Nanobody design against a ModE family regulator from Methylobacterium

The target is a putative transcriptional regulator of the ModE family from Methylobacterium, and the sequence used may be one domain of it.

Target sequence: MIDAAVSRRDACEALGPPAKRRCALGEDTSISLRIELGSDTLLGPGKAALLSGIRDTGSIAAAGRRMGMSYKRAWYLIDTLNKAFQEPLVSASKGGRRGGGAVLTGTGDAILDSYLRMERLASEAVAGELDLLASLMKVDS

Its site combines a helical face with short strands and a glycine-rich loop.

Starting nanobody: QVQLVESGGALVQPGGSLRLSCAASGFSVSEGDVRWYRQAPGKEREWVAGMGSFFDATSYEDSVKGRFTISRDDARNTVYLQMNSLKPEDTAVYYCNVDGDEEYWGQGTQVTVSS

The two are predicted to dock like this:
Amino acid sequence: MIDAAVSRRDACEALGPPAKRRCALGEDTSISLRIELGSDTLLGPGKAALLSGIRDTGSIAAAGRRMGMSYKRAWYLIDTLNKAFQEPLVSASKGGRRGGGAVLTGTGDAILDSYLRMERLASEAVAGELDLLASLMKVDS
Amino acid sequence: QVQLVESGGALVQPGGSLRLSCAASGFSVSEGDVRWYRQAPGKEREWVAGMGSFFDATSYEDSVKGRFTISRDDARNTVYLQMNSLKPEDTAVYYCNVDGDEEYWGQGTQVTVSS
């Protein structure tokens, strides 16, 4: 018989996006993209997730909670991002049901979309290497 | 214990003024976005005013703009809604909301504008 575990491994590689394996072997074989910008600005998964959360929810608080991040920490990261670029990435929401909240600026949207695009492209480019690494990891009996 | 307590709701004549207070305990209003909502009889709760900590910026529903003012006193850990030029359509239960590490709601205070 072909082992059921072996068959699931082969099928899993056909099912998931290249950035992550979502199989019974776990979802922890992936890359983490960090971009150094200027003298001391780092754009990585944490800041990208925070920007995504703000775009999705209209709220710094909700975006932070989504990530298990305190409001003060989220505030600090947004302040850092808003000072690092020529234009702020996050601004006050002007109205609607989430008035008093936050929204991405045009620059914020562009930067987040660029980061996510780079993450996808990088993951696709190294997918074969990630598969190799995953196949060589120790397997629990 | 953690709570938000609204006060200041009253019966007032059209054209009158009223100031609502929302006192927080167990957490800081400076560490969250603060908002006022209202719910009139038979209607859904609607957003009225908001103030974000990060931007120190206020925003208002169109129908209250120029008449209502949201503010925050960090030393007293209290949020305010100053309501001027009150109209019968402002009649509602007013709710305070603070959205930070956790989201908190008050129990509401009744404002009635009637001649």

The target's helices present R65, Y71, K72, W75, Y76 and D79, while the strands and loop run from A92 to G101. All structures and binding outcomes here are computed by a predictive model, and nothing is measured in an assay. Mutations always refer to the binder, and each candidate is built on and compared with the running best, initially the starting nanobody.

1. F54N and A57Y, both in CDR2, leave predicted binding about the same. Binder F54 lies against target I60, W75, I78 and D79, of which asparagine keeps only W75. The new tyrosine meets target W75, S91 and A92 and hydrogen-bonds to N82 and the V90 backbone. The pose shifts, and the gain may offset the loss. Neither mutation is kept.

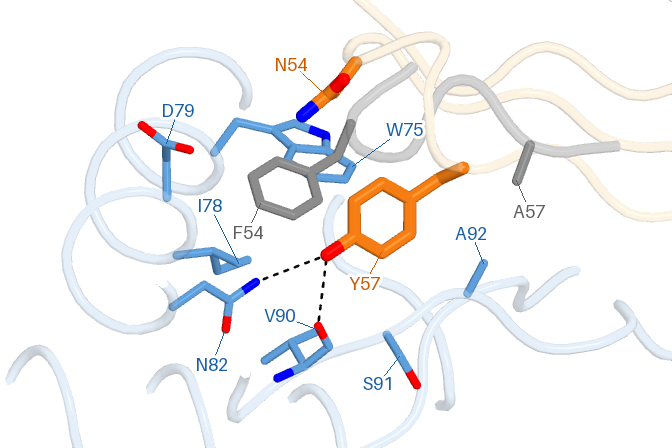
A57Y and F54N near target W75, N82 and V90, with old side chains gray, new ones orange and target residues blue. Dashes in these pictures mark polar contacts in a single prediction; some don't hold up in repeat predictions, and the text doesn't count them.

2. G32I, R35E, F55W and D101W, spread over all three CDRs, make predicted binding far weaker. The nanobody has no reliable placement, so its new contacts are unknown. Beforehand, binder R35 and D101 hydrogen-bond to the target backbone at G99 and Y71. Reversing one charge and removing the other may undo those bonds, but no single mutation can be blamed.

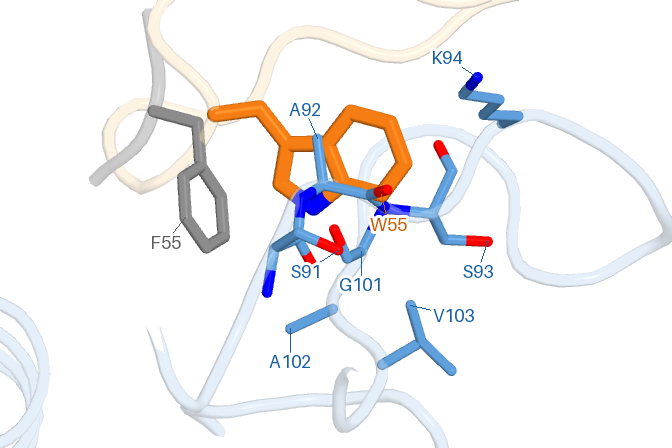
F55W laid onto the earlier pose, beside target S91, A92 and A102.

3. With G52F and D56G in CDR2, the candidate outperforms the starting nanobody in silico. Binder G52 only grazes target G100, whereas phenylalanine rests on target G101, plausibly because glycine leaves its backbone open to a flat ring. Position 56 has no lasting contact either way. Binder R35 gains a hydrogen bond to the target G100 backbone and binder E44 a salt bridge to target R97, while binder E31 loses target K72. Both mutations carry forward.

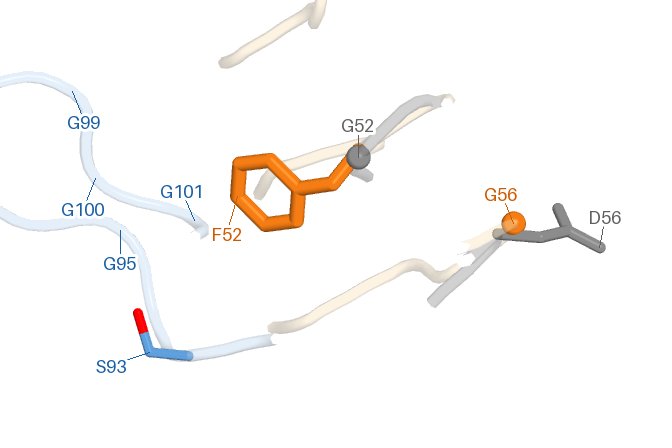
G52F and D56G with target G99, G100 and G101.

4. Predicted binding is weaker with D101W alone, in CDR3. The aspartate sits against target S70 and hydrogen-bonds to the Y71 backbone. Tryptophan spreads across target G68, M69 and S70 but loses that bond, and binder W47 and D62 lose target K94. A small hydrogen-bond acceptor seems to suit this spot better than a broad ring, and D101 stays.

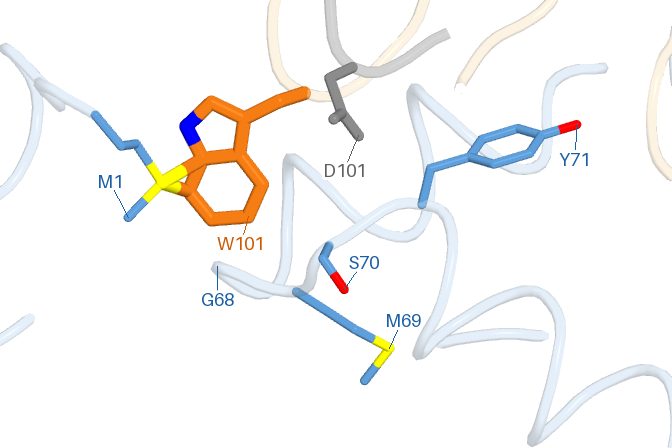
D101W beside target G68, M69, S70 and Y71.

5. The candidate carrying D33F, F52S, S59W and G100Y underperforms by a wide margin in silico. In the running best, binder D33 hydrogen-bonds to target Y71, F52 covers target G101, and the binder G100 backbone bonds to target R65. Large aromatics replacing small residues could crowd the interface, though there is no dependable pose to confirm this.

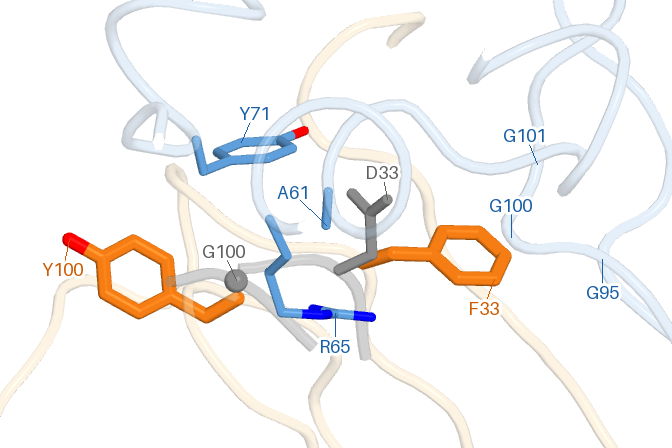
D33F and G100Y with target A61, R65 and Y71.

6. D33N and R35Y in CDR1, with D99S and G100Y in CDR3, give much weaker predicted binding. No trustworthy complex emerges. The mutations remove the charged groups that engage target Y71, the backbone of target G99 and G100, and target R65, the salt-bridge partner of binder D99. Losing these polar anchors together is a likely cause.

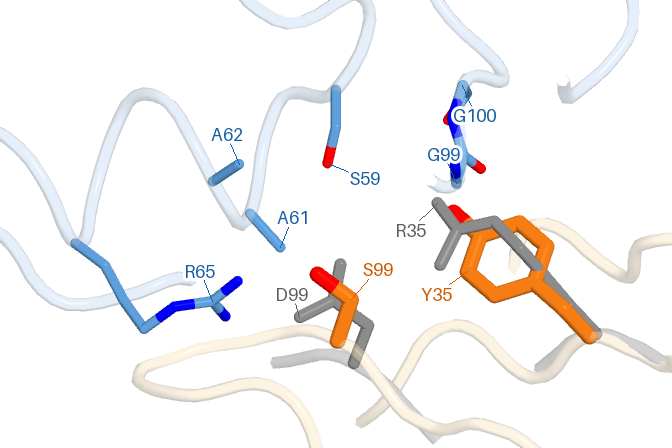
R35Y and D99S laid onto the earlier pose, near target R65, G99 and G100.

7. F54M in CDR2 performs on a par with the running best in silico. Methionine retains the ring's contacts with target W75, I78 and D79 and gives up I60. A flexible hydrophobic chain apparently serves this patch about as well as an aromatic one. The running best keeps F54.

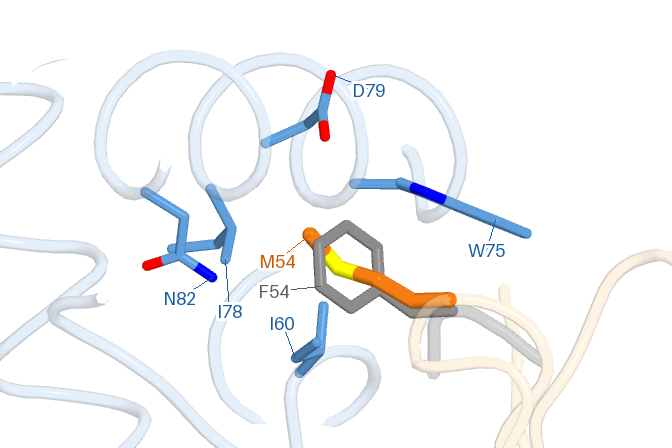
F54M among target I60, W75, I78 and D79.

8. Predicted binding is far weaker after E31W, G32L and D33S in CDR1 and F55T in CDR2. Beforehand, binder E31 and G32 only brush target Y71, D33 hydrogen-bonds to it, and F55 lies on target I60, V90, S91, A92 and A102. The candidate cannot be placed with confidence. Added bulk in CDR1 and the loss of its aspartate may disturb the fit around target Y71.

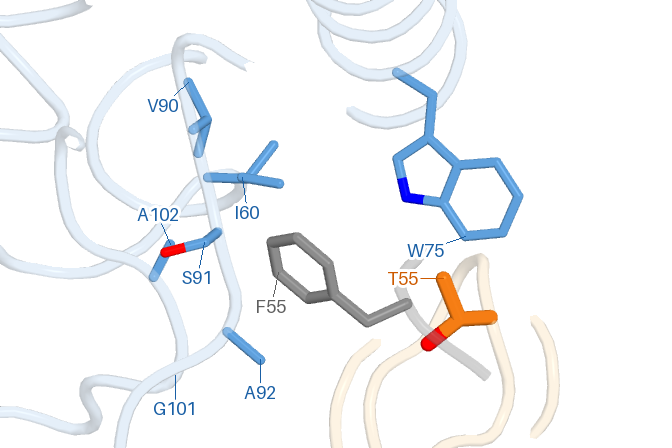
F55T laid onto the earlier pose, near target I60, V90, A92 and A102.

9. F55W by itself makes no appreciable difference to predicted binding. The larger CDR2 ring stays on target V90, S91 and A92, exchanging contact with I60 and A102 for a hydrogen bond to the target G101 backbone. The trade appears even, and the mutation is not adopted.

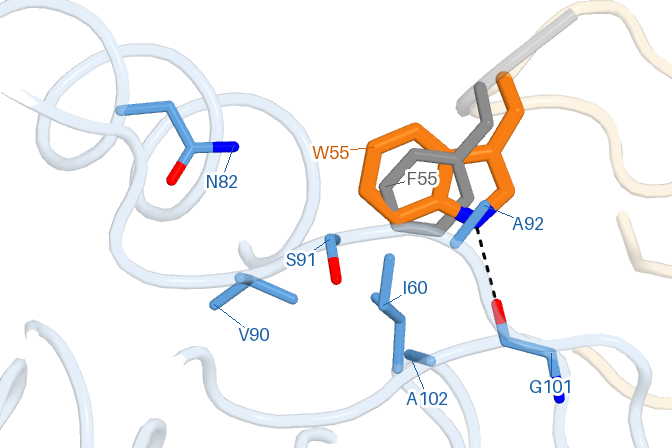
F55W with target V90, S91, A92 and G101.

10. Together, R35S, S53T, F54L and D99Q underperform the running best in silico. Serine at 35 loses the arginine's hydrogen bonds to the target glycine loop, and glutamine at 99 reduces the salt bridge with target R65 to a hydrogen bond. Threonine at 53 only skims target W75, while leucine at 54 preserves most of the phenylalanine's packing. The polar losses are plausible causes, though neither is isolated.

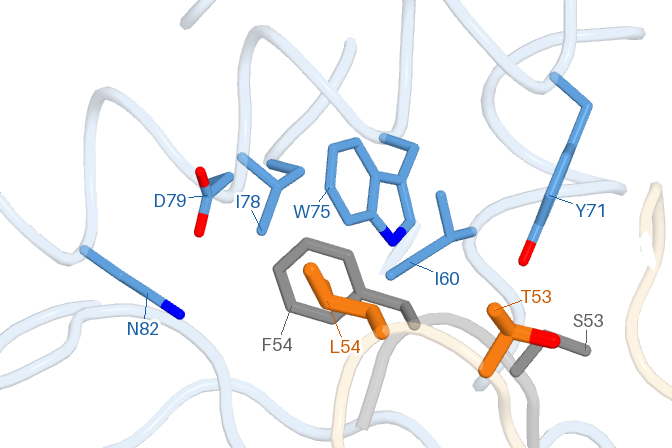
F54L and S53T near target Y71, W75, I78 and D79.

11. Pairing S59E in CDR2 with D99Q in CDR3 weakens predicted binding. The glutamate reaches target K94, which the serine hardly contacts, but binder K65 also ends up near that like charge. The glutamine hydrogen-bonds to target S59 and loses the aspartate's contact with target A61 and its salt bridge to R65. Poorer charge matching may explain the result.

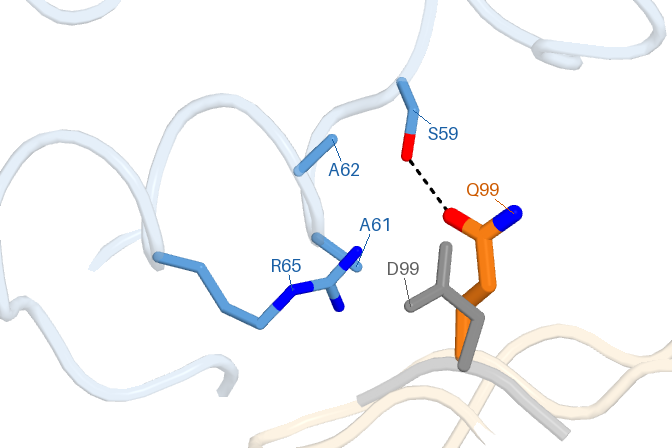
D99Q with target S59, A61 and R65.

12. G32F in CDR1, combined with D99A, G100Q and E103Q in CDR3, underperforms heavily in silico. The running best holds target R65 through binder D99 and the binder G100 backbone, with E103 at the fringe. Removing both acids probably makes CDR3 a poorer partner for that arginine, but the candidate's pose is too uncertain to separate this from the bulk added at 32.

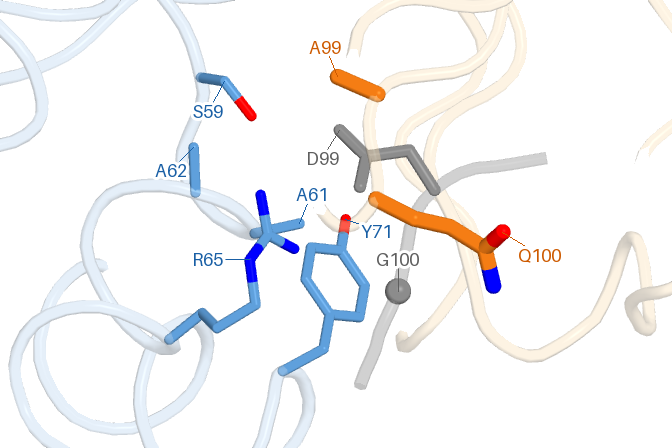
D99A and G100Q near target A61, A62 and R65.

13. G32L and D33V in CDR1, with F52H and F55S in CDR2, leave predicted binding much weaker. Valine cannot make the aspartate's hydrogen bond to target Y71, and the phenylalanines facing the target strands give way to more polar residues. Without a credible pose, the contribution of each is unresolved.

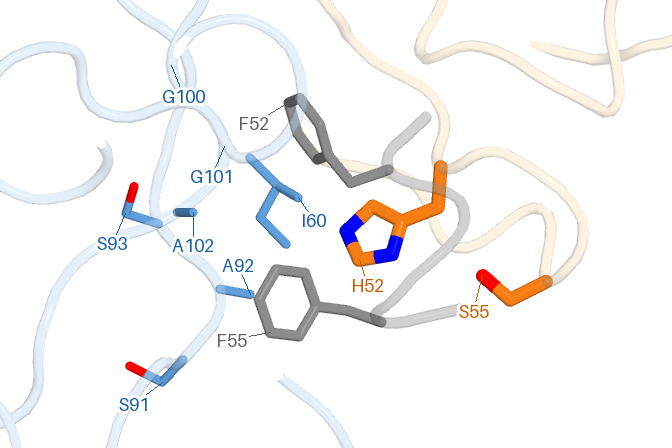
F52H and F55S laid onto the earlier pose, beside target A92, G101 and A102.

14. Predicted binding is stronger with F55N alone, in CDR2. The phenylalanine covers target I60, V90, S91, A92 and A102, yet asparagine makes no persistent contact, so local packing does not explain the gain. Binder R35 moves from target G99 toward target S59 and G100, and framework W47 exchanges target G96 for G101. Removing the ring may let these residues settle differently. F55N joins the running best.

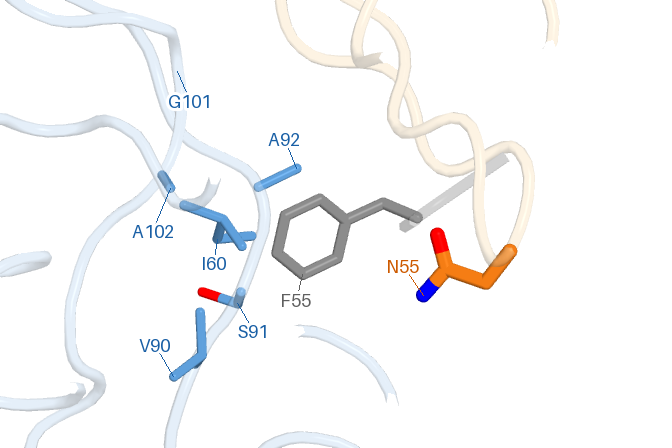
F55N with target I60, V90, S91, A92 and A102.

15. S53G and T58K in CDR2 roughly match the running best in silico. Glycine loses the serine's packing against target Y71 but keeps its backbone hydrogen bond, and the binder F54 backbone now bonds to Y71 too. Position 58 remains at the edge of target A92. Binder R35 loses its bond to target G100, perhaps cancelling any gain, and the pair is not kept.

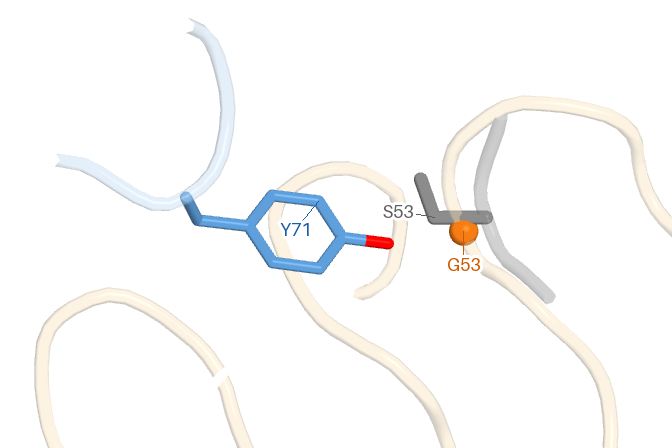
S53G beside target Y71.

16. The candidate with E31L and V34A in CDR1 and S53G and A57T in CDR2 outperforms the running best in silico. Leucine lies against target K72, probably along its aliphatic stem, where the glutamate only skirts target Y71. With glycine at 53, the binder F54 backbone again bonds to target Y71, and F54 also reaches target Y76. Binder A34 and T57 make no stable contact. All four mutations carry forward, and none can be credited alone.

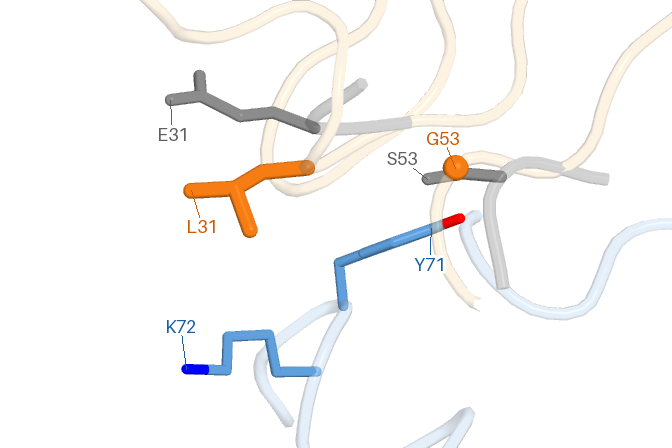
S53G and E31L with target Y71 and K72.

17. L31E and A34G in CDR1, with F52N and T58K in CDR2, yield weaker predicted binding. Glutamate gives up the leucine's packing on target K72. Binder F52 by now spans target W75, A92 and G101, of which asparagine keeps only W75. Positions 34 and 58 stay off the target, while binder K65 approaches the like charge of target K94. Lost hydrophobic contact is a reasonable explanation, and the mutations are dropped.

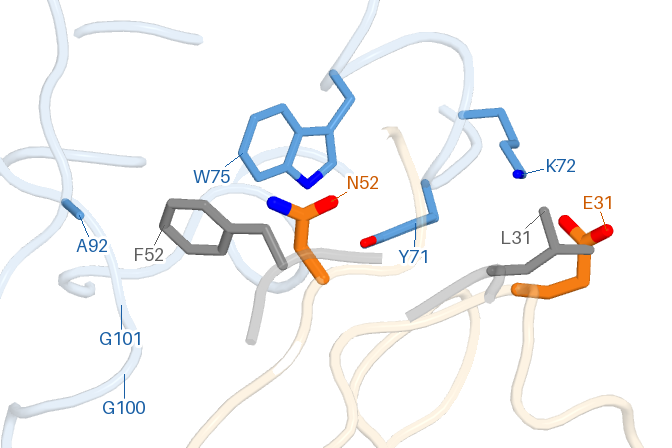
F52N and L31E near target K72, W75, A92 and G101.

18. F52V and G53R in CDR2 underperform sharply in silico. Valine retains target A92 and G101 but not W75. Arginine lies against target Y71 and W75, yet the backbone hydrogen bonds from binder positions 53 and 54 to Y71 disappear, and binder F54 moves from target Y76 and D79 toward I60 and I78. The smaller residue at 52 and the larger one at 53 appear to reseat the loop unfavorably.

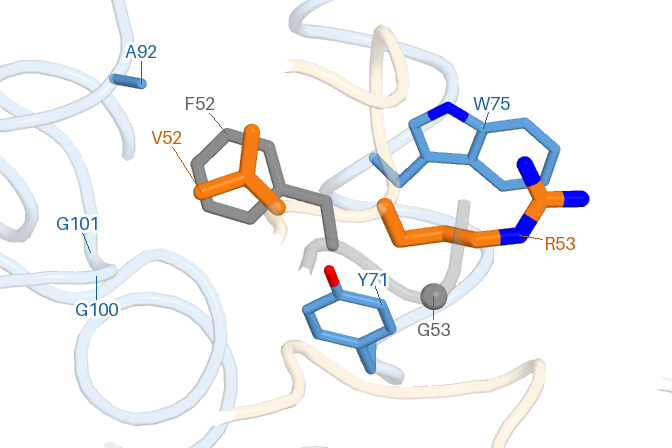
F52V and G53R with target Y71, W75, A92 and G101.

The best design overall is candidate 16, which carries E31L, V34A, G52F, S53G, F55N, D56G and A57T. Its predicted binding is far stronger than the starting nanobody's, and its interface is modelled with moderate confidence.

Final sequence: QVQLVESGGALVQPGGSLRLSCAASGFSVSLGDARWYRQAPGKEREWVAGMFGFNGTTSYEDSVKGRFTISRDDARNTVYLQMNSLKPEDTAVYYCNVDGDEEYWGQGTQVTVSS

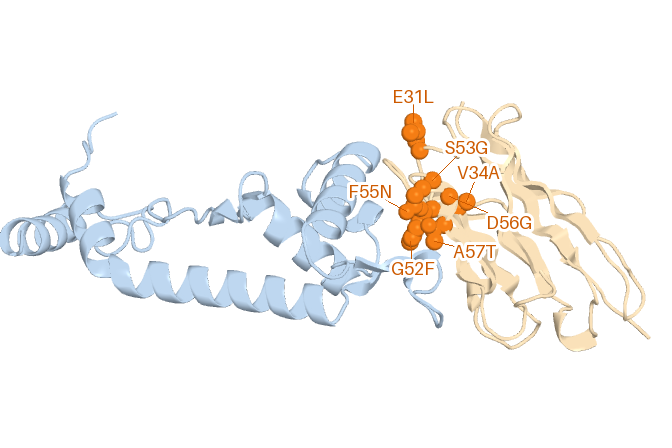
The whole final complex, with the target pale blue, the binder pale orange and side chains that differ from the start as orange spheres.

The predictions favor a binder with a hydrophobic CDR2 center flanked by polar anchors. At the center, phenylalanine at 52 bridges target W75, A92 and G101, and a hydrophobic residue at 54 covers the helix around target W75, with methionine doing about as well as phenylalanine where tried. Glycine at 53 accompanies backbone hydrogen bonds to target Y71, and leucine at 31 meets target K72, though their benefit is seen only in combination with other mutations. At 55, asparagine is preferred to a large aromatic despite making less contact.

Around this center, the favored anchors are binder D33 and D101 for target Y71, binder D99 and the G100 backbone for target R65, and binder R35 and W47 for the target's glycine loop. The clearest thing to avoid is tryptophan at 101. The predictions also argue against neutralizing D99, replacing D33 or R35, shrinking F52, or adding bulk at binder positions 32, 53 and 100, although that evidence comes from candidates with several mutations at once.